Researcher: The target is an I78 family peptidase inhibitor from Sphingomonas sp., possibly a single domain of it: MALLLTIPLAACATARPAIPVRGETAGRACVIGAVDSYIGSPASAALGTELLAKSNAAVLRWVPVGTMITQDFRADRLTVRLGPDNRVMELRCG

The starting design is a 66-residue minibinder: GGSEMKEEVLEQIKERIRNVEEAKEKGEEIDKSKVIFHALQFQNFIDENDFPDLQFYVFILWELAA

Folding the sequences together gives this model.
Amino acid sequence: MALLLTIPLAACATARPAIPVRGETAGRACVIGAVDSYIGSPASAALGTELLAKSNAAVLRWVPVGTMITQDFRADRLTVRLGPDNRVMELRCG
Amino acid sequence: GGSEMKEEVLEQIKERIRNVEEAKEKGEEIDKSKVIFHALQFQNFIDENDFPDLQFYVFILWELAA
């Protein structure tokens, strides 16, 4: 008598990162920990490239003084707020 | 729609480049903070609208302010 024990494959519902909102790039979730040392740096194309690489973000948004930004959230975006001298004042993911 | 907006913005970037290059040729002072401000705004625009083919022109504007 052969007893077939079907072991249920436990569907490991691993908690996944939040599903990207429209326009977000999977696998490019922005992190701050490696970029906060850039506070005070002057804005440039080279800085933007480096900030993207170090933060893992897919897209960067510059926010100079006196400009408005959209109120959407993107997990793959680094937002870079600048002071009146165009130096980095704040870095946020979203 | 968006194709017309894209081409209009491209012409604006090119005009900014020409204005800076002409001022340099005439020996006029360049307001680099203003050039940086325009480069930032154009960079945001091309990124927000997914227009990577404009990146080259925005990079020229960045370099003129360097």
């Amino acid at each position: 008598m052969a007893l077939l024990l079907t072991i249920p494959l436990a569907a490991c519902a691993t908690a996944r990162p939040a599903i990207p909102v429209r326009g977000e790039t999977a696998g490019r979730a922005c992190v701050i920990g490696a970029v906060d040392s850039y506070i005070g740096s002057p804005a440039s194309a080279a800085l933007g490239t480096e900030l993207l690489a170090k933060s893992n973000a897919a897209v960067l948004r510059w926010v100079p003084v006196g400009t408005m930004i959209t109120q959407d959230f993107r997990a793959d975006r680094l937002t870079v707020r600048l002071g009146p001298d165009n130096r980095v004042m704040e870095l946020r993911c979203g | 729609g968006g194709s017309e907006m894209k081409e209009e913005v491209l012409e604006q970037i090119k005009e900014r480049i020409r204005n800076v290059e002409e001022a340099k040729e005439k020996g006029e002072e360049i307001d680099k903070s203003k050039v940086i401000f325009h480069a930032l705004q154009f960079q945001n625009f091309i990124d927000e609208n997914d227009f990577p083919d404009l990146q080259f022109y925005v990079f020229i504007l960045w370099e003129l302010a360097a």

Where does it sit?

Modeller: It covers the target's strand from V59 to W62, the nearby P64, T67 and L82, and a patch around A45. The binder's second helix supplies I36, F37, L40, Q43 and N44, and its third supplies F59 and W62, so both chains have a W62. All structures and outcomes here come from computation, not from measurements of binding.

Researcher: Binder Q43 rests against target W62. What does Q43M do?

Modeller: It is computed to be strongly unfavorable, and the binder can no longer be placed reliably. Methionine might seem a natural partner for tryptophan, but added hydrophobicity alone is apparently not enough here.

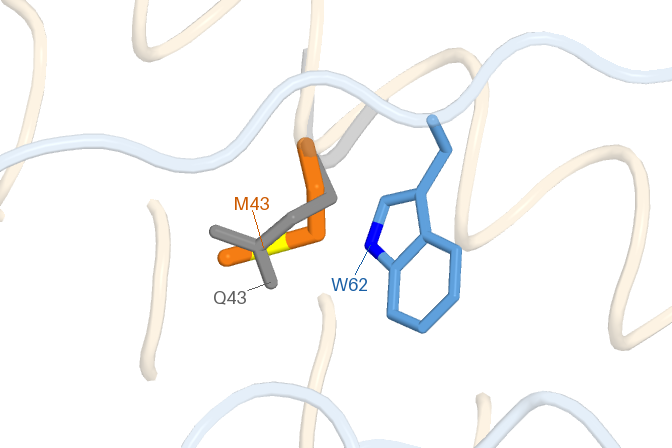
Q43M is overlaid on the earlier pose beside target W62, with the old side chain gray, the new one orange and the target blue. Only one of the repeated predictions is pictured each time, with dashes for its possible hydrogen bonds; the text counts only contacts that most of the models share.

Researcher: What about Q43F with L10K and D47S? Binder L10, in the first helix, has no stable target contact, and D47, in the second, grazes target V59 and L60.

Modeller: This variant is computed to be strongly favorable and becomes the best design so far. F43 lies against target A45, G48, L60 and W62, while S47 hydrogen-bonds to the backbone of target L60. Binder F59 gains target A46, and I36 eases away from target N86. The ring probably fills a hydrophobic hollow while serine secures the strand's edge, though no single change can take the credit.

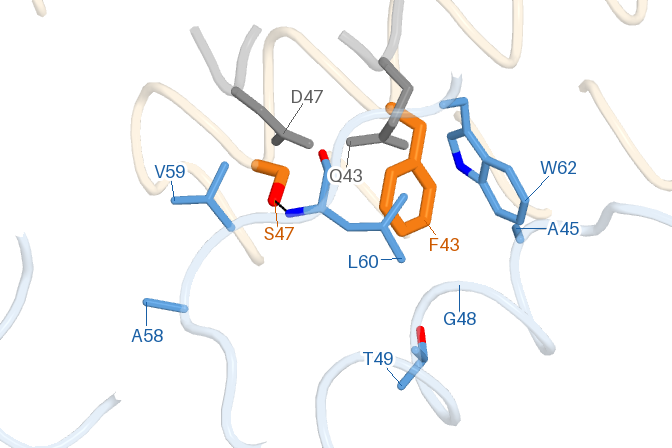
Q43F and D47S are shown with target A45, G48, V59, L60 and W62.

Researcher: On that design, take M5L, S47N and F59E. Binder M5, in the first helix, has no lasting contact, S47 makes that backbone bond, and F59 meets target A45 and A46.

Modeller: Together they are computed to be very unfavorable, with no dependable bound arrangement. Asparagine may fit the strand less well than serine, but the changes cannot be separated.

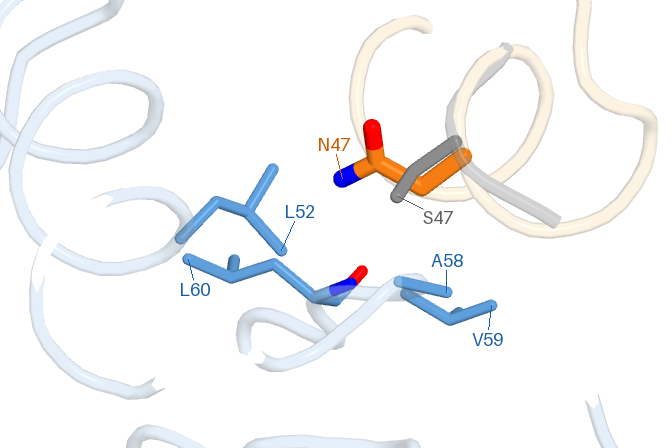
S47N is overlaid on the earlier pose near target L52, A58, V59 and L60.

Researcher: Binder I36 now only brushes target N86. How does I36V fare?

Modeller: It is computed to be favorable and is carried forward. Valine, shorter by a carbon, brushes the same residue, so the contacts do not explain the gain.

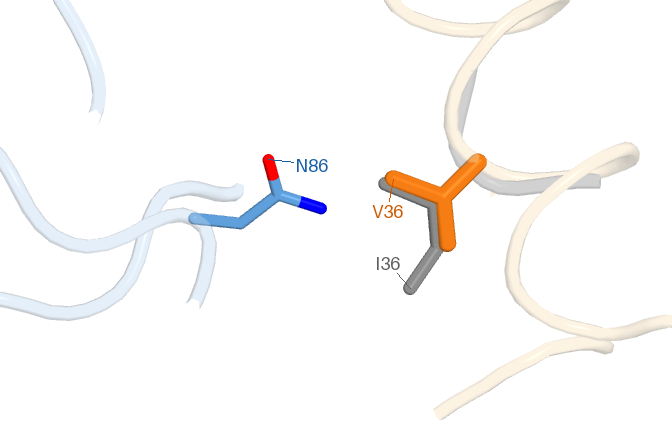
I36V is shown beside target N86.

Researcher: And S47G, at the serine bonded to the backbone of target L60?

Modeller: That change is computed to be sharply unfavorable. G47 only skims target V59, the hydrogen bond is gone, and binder F43 loses target A45. Serine's hydroxyl probably helps seat the helix, and glycine's flexibility may loosen it further.

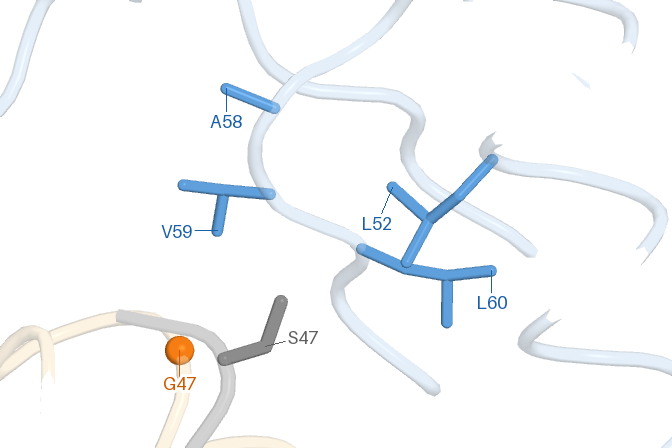
S47G appears with target L52, A58, V59 and L60.

Researcher: Consider L40Q, F59N and W62F. Binder L40 touches target W62, P64 and L82, and F59 touches target A45 and A46. The binder's W62 covers target A43, S44, A45 and W62.

Modeller: The combination is computed to be strongly unfavorable and gives no trustworthy pose. A polar amide in leucine's hydrophobic surroundings is a plausible cause, although both third-helix changes could contribute.

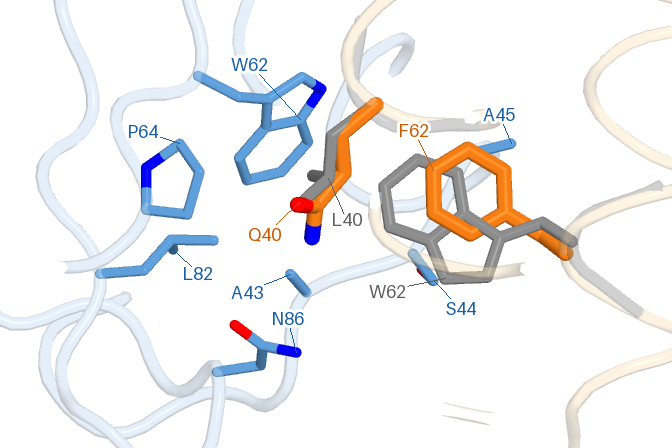
L40Q and W62F are overlaid on the earlier pose with target S44, A45, W62, P64 and L82.

Researcher: What of V36T with F43S? Binder V36 grazes target N86, and F43 currently contacts target A45, G48, L52, L60 and W62.

Modeller: This pair is computed to be very unfavorable. S43 keeps only a faint contact with target W62, and binder F59 loses target A46, although binder E48 gains a salt bridge to target R77. Losing the ring's broad packing seems the likeliest cost, but V36T is not ruled out.

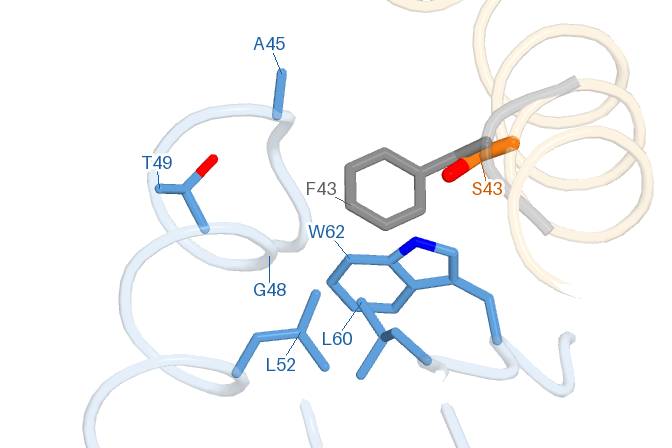
F43S is shown among target A45, G48, L52, L60 and W62.

Researcher: Suppose F59E and W62F come together. Binder F59 still lies on target A45 and A46, and binder W62 on target A43, S44, A45 and W62.

Modeller: The variant is computed to be favorable, and both changes join the best design so far. E59 touches target A45, and F62 touches target S44 and A45. The contacts shrink, so they offer no clear reason for the gain. Glutamate is evidently acceptable at 59 here, which casts more suspicion on its earlier companions, M5L and S47N.

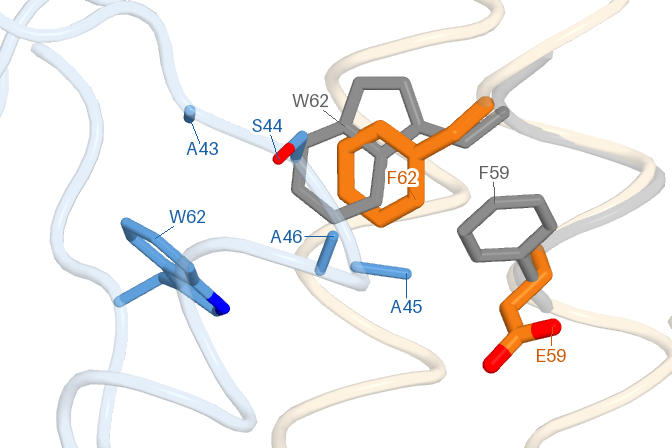
W62F and F59E appear with target A43, S44, A45, A46 and W62.

Researcher: From there, what about D50E and F62N? Binder D50, in a loop, leans on target R22, and F62 on target S44 and A45.

Modeller: They are computed to be strongly unfavorable. E50 leaves target R22 and just reaches target T25. N62 keeps both neighbours and adds a hydrogen bond to the backbone of target A45. Binder L40 trades target L82 for S44, F43 gains target L52, and E59 loses target A45. The binder may shift in a way the new bond cannot repay, through either change.

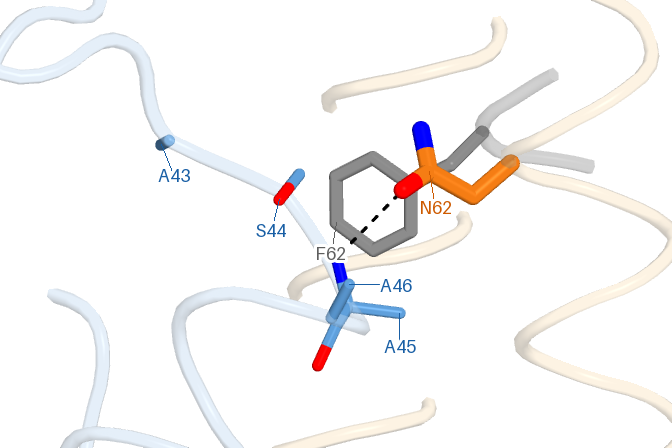
F62N is shown with target A43, S44, A45 and A46.

Researcher: How do S47Q and Q55E do? Binder S47 bonds to target L60, while Q55, in the third helix, lightly touches target A45 and T49.

Modeller: The result is computed to be highly unfavorable. Q47 retains the backbone bond, but E55 has no stable contact and binder F43 loses target G48. Glutamine's length may displace the helix, or the new charge at 55 may be costly.

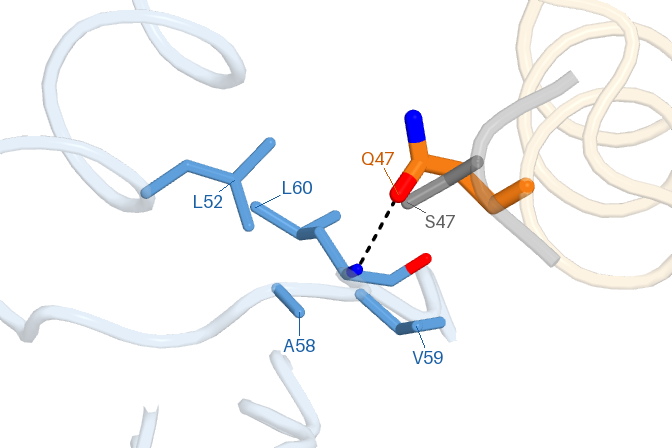
S47Q appears beside target L52, A58, V59 and L60.

Researcher: Take F43M, N44Q and S47I. Binder F43 meets target A45, G48, L60 and W62, and S47 bonds to target L60. Binder N44 rests on target R61 and W62, hydrogen-bonding to the latter's backbone.

Modeller: This set is computed to be strongly unfavorable, and the binder's placement becomes uncertain. Altering the ring and both strand-bonding residues probably removes too much support at once.

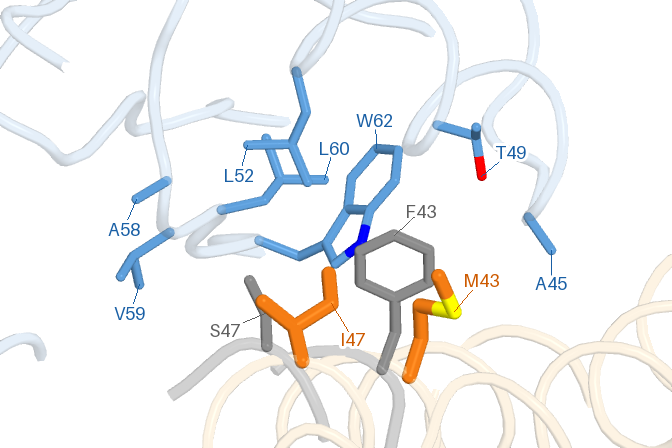
F43M and S47I are shown with target A45, L52, V59, L60 and W62.

Researcher: What if N44D alone replaces that asparagine against target R61 and W62?

Modeller: It is computed to be very unfavorable. D44 keeps the same packing and backbone bond, while binder F37 loses target T67, which hardly explains so large an effect. Despite the nearby arginine, partly burying a charge may be expensive, and aspartate lacks the amide's hydrogen-bond donor.

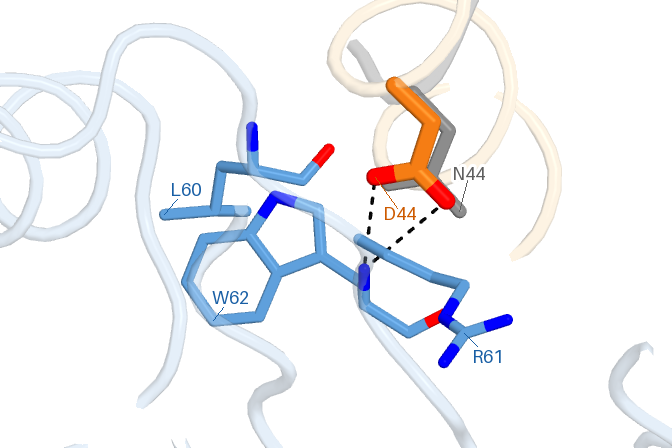
N44D appears with target L60, R61 and W62.

Researcher: Binder S33, in the second helix, has no regular partner on the target. What does S33Q do?

Modeller: It is computed to be about neutral, so serine stays. Q33 hydrogen-bonds to target N86 and the backbone of target P84, while binder F37 loses target T67. These may offset each other, and bonds at the rim often add little because they compete with water.

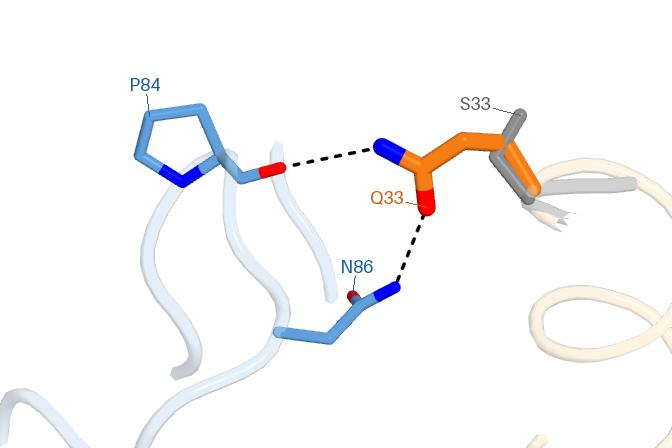
S33Q is shown with target P84 and N86.

Researcher: And L40F, D50L and Q55E? Binder L40 sits against target W62, P64 and L82, D50 against target R22, and Q55 loosely by target A45 and T49.

Modeller: That variant is computed to be strongly unfavorable. F40 keeps leucine's partners and adds target A43 and N86, and E55 hydrogen-bonds to target T49. L50 leaves target R22 and merely grazes target A58 and V59. The larger ring may crowd its site, or losing aspartate beside arginine may hurt. Q55E, shared with another unfavorable variant, is also a suspect.

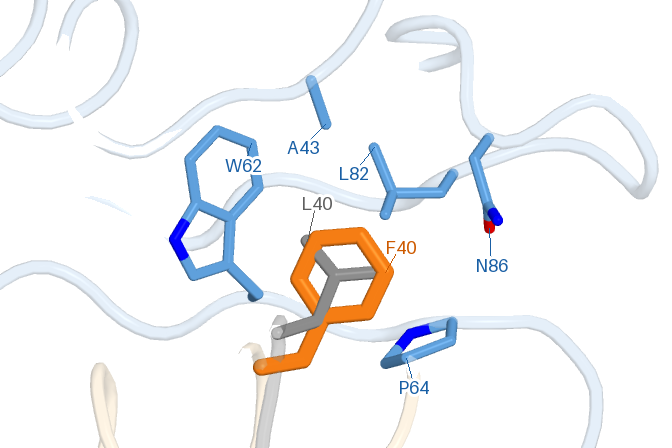
L40F appears among target A43, W62, P64, L82 and N86.

Researcher: Binder F62 touches target S44 and A45. What happens when F62W restores the tryptophan?

Modeller: The change is computed to be essentially neutral, and phenylalanine stays. Tryptophan regains target A43 and W62 without benefit, so either ring appears to serve. This suggests that the earlier gain from F59E with W62F owes more to F59E.

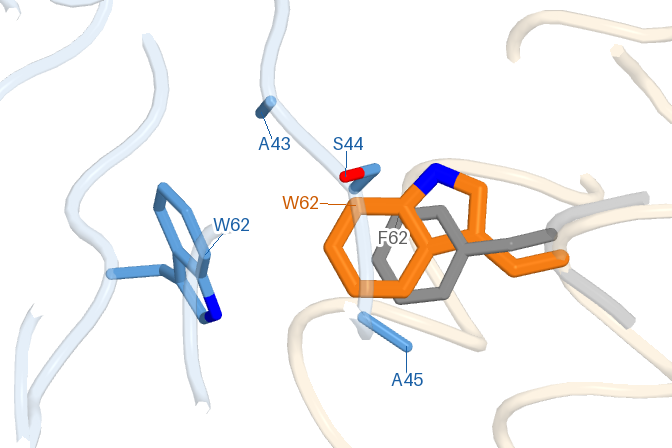
F62W is shown with target A43, S44, A45 and W62.

Researcher: What about L40N, F43M and E48K? Binder L40 and F43 flank target W62, and E48, in the second helix, forms a salt bridge with target R74.

Modeller: These are computed to be highly unfavorable, leaving no reliable model of the complex. Lysine could repel the arginine, and the other changes probably weaken the hydrophobic centre, but their shares are unknown.

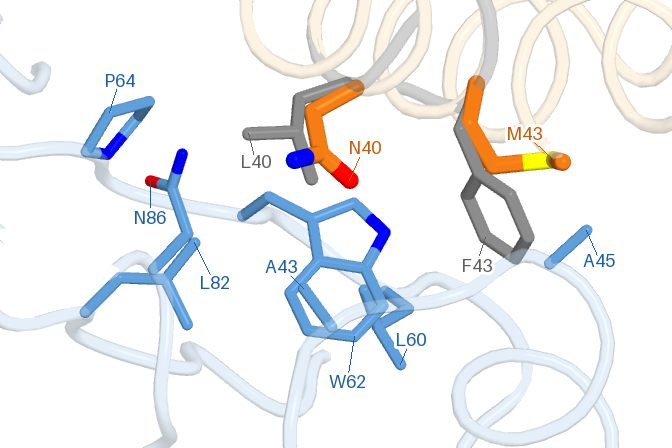
F43M and L40N are overlaid on the earlier pose with target A45, L60, W62, P64 and L82.

Researcher: Consider S47I with E59I. Binder S47 bonds to the backbone of target L60, and E59 lies against target A45.

Modeller: The pair is computed to be very unfavorable. I47 presses against target V59 without the hydrogen bond, and I59 scarcely reaches target A45. As with glycine, the missing hydroxyl is a likely cause, though E59I may add to the loss.

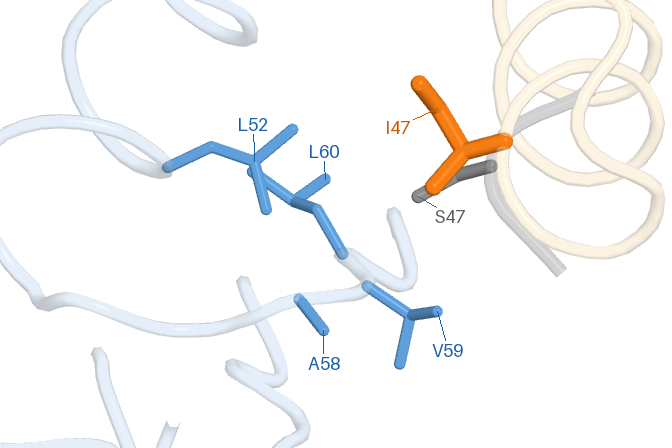
S47I appears with target L52, A58, V59 and L60.

Researcher: How do N44F and S47F fare, replacing the binder residues bonded to the backbones of target W62 and L60?

Modeller: They are computed to be strongly unfavorable, and no convincing pose emerges. Neither ring can supply those hydrogen bonds, and their bulk probably obstructs the approach to the strand.

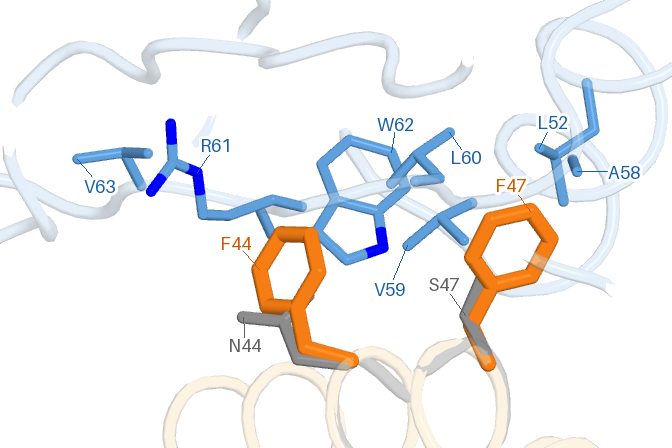
N44F and S47F are overlaid on the earlier pose along target V59, L60, R61 and W62.

Researcher: Which design is best overall?

Modeller: The one carrying L10K, I36V, Q43F, D47S, F59E and W62F. It is computed to be far more favorable than the start, and its interface is predicted with confidence. Its sequence is: GGSEMKEEVKEQIKERIRNVEEAKEKGEEIDKSKVVFHALQFFNFISENDFPDLQFYVEILFELAA

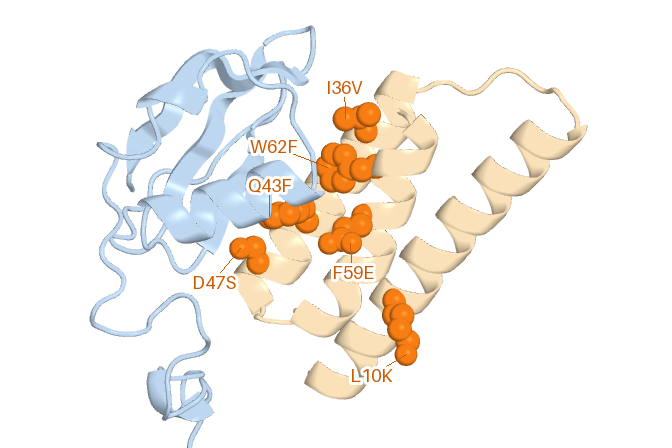
The whole final complex shows the target in pale blue and the binder in pale orange, with side chains that differ from the start as orange spheres.

Researcher: So what does this target want from a binder?

Modeller: The predictions favor a helix that combines hydrophobic packing around target W62 with hydrogen bonds to that strand's backbone. On the binder, this means leucine at 40 and phenylalanine at 43, beside a neutral asparagine at 44 and a small, polar serine at 47. Around that centre, binder F37 covers target P64 and T67, while the acidic E48 and D50 meet target R74 and R22, though none of these is varied alone. Valine is preferred to isoleucine at binder position 36. Near target A45, glutamate suits binder position 59, and either phenylalanine or tryptophan suits 62.

The predictions argue against methionine at binder position 43, aspartate at 44 and glycine at 47. With less certainty, because the changes come in groups, they also disfavor polar or bulkier residues at 40, serine at 43 and larger residues at 47. Extra contacts alone do not promise stronger predicted binding, and the favored designs keep the central packing and both backbone bonds intact.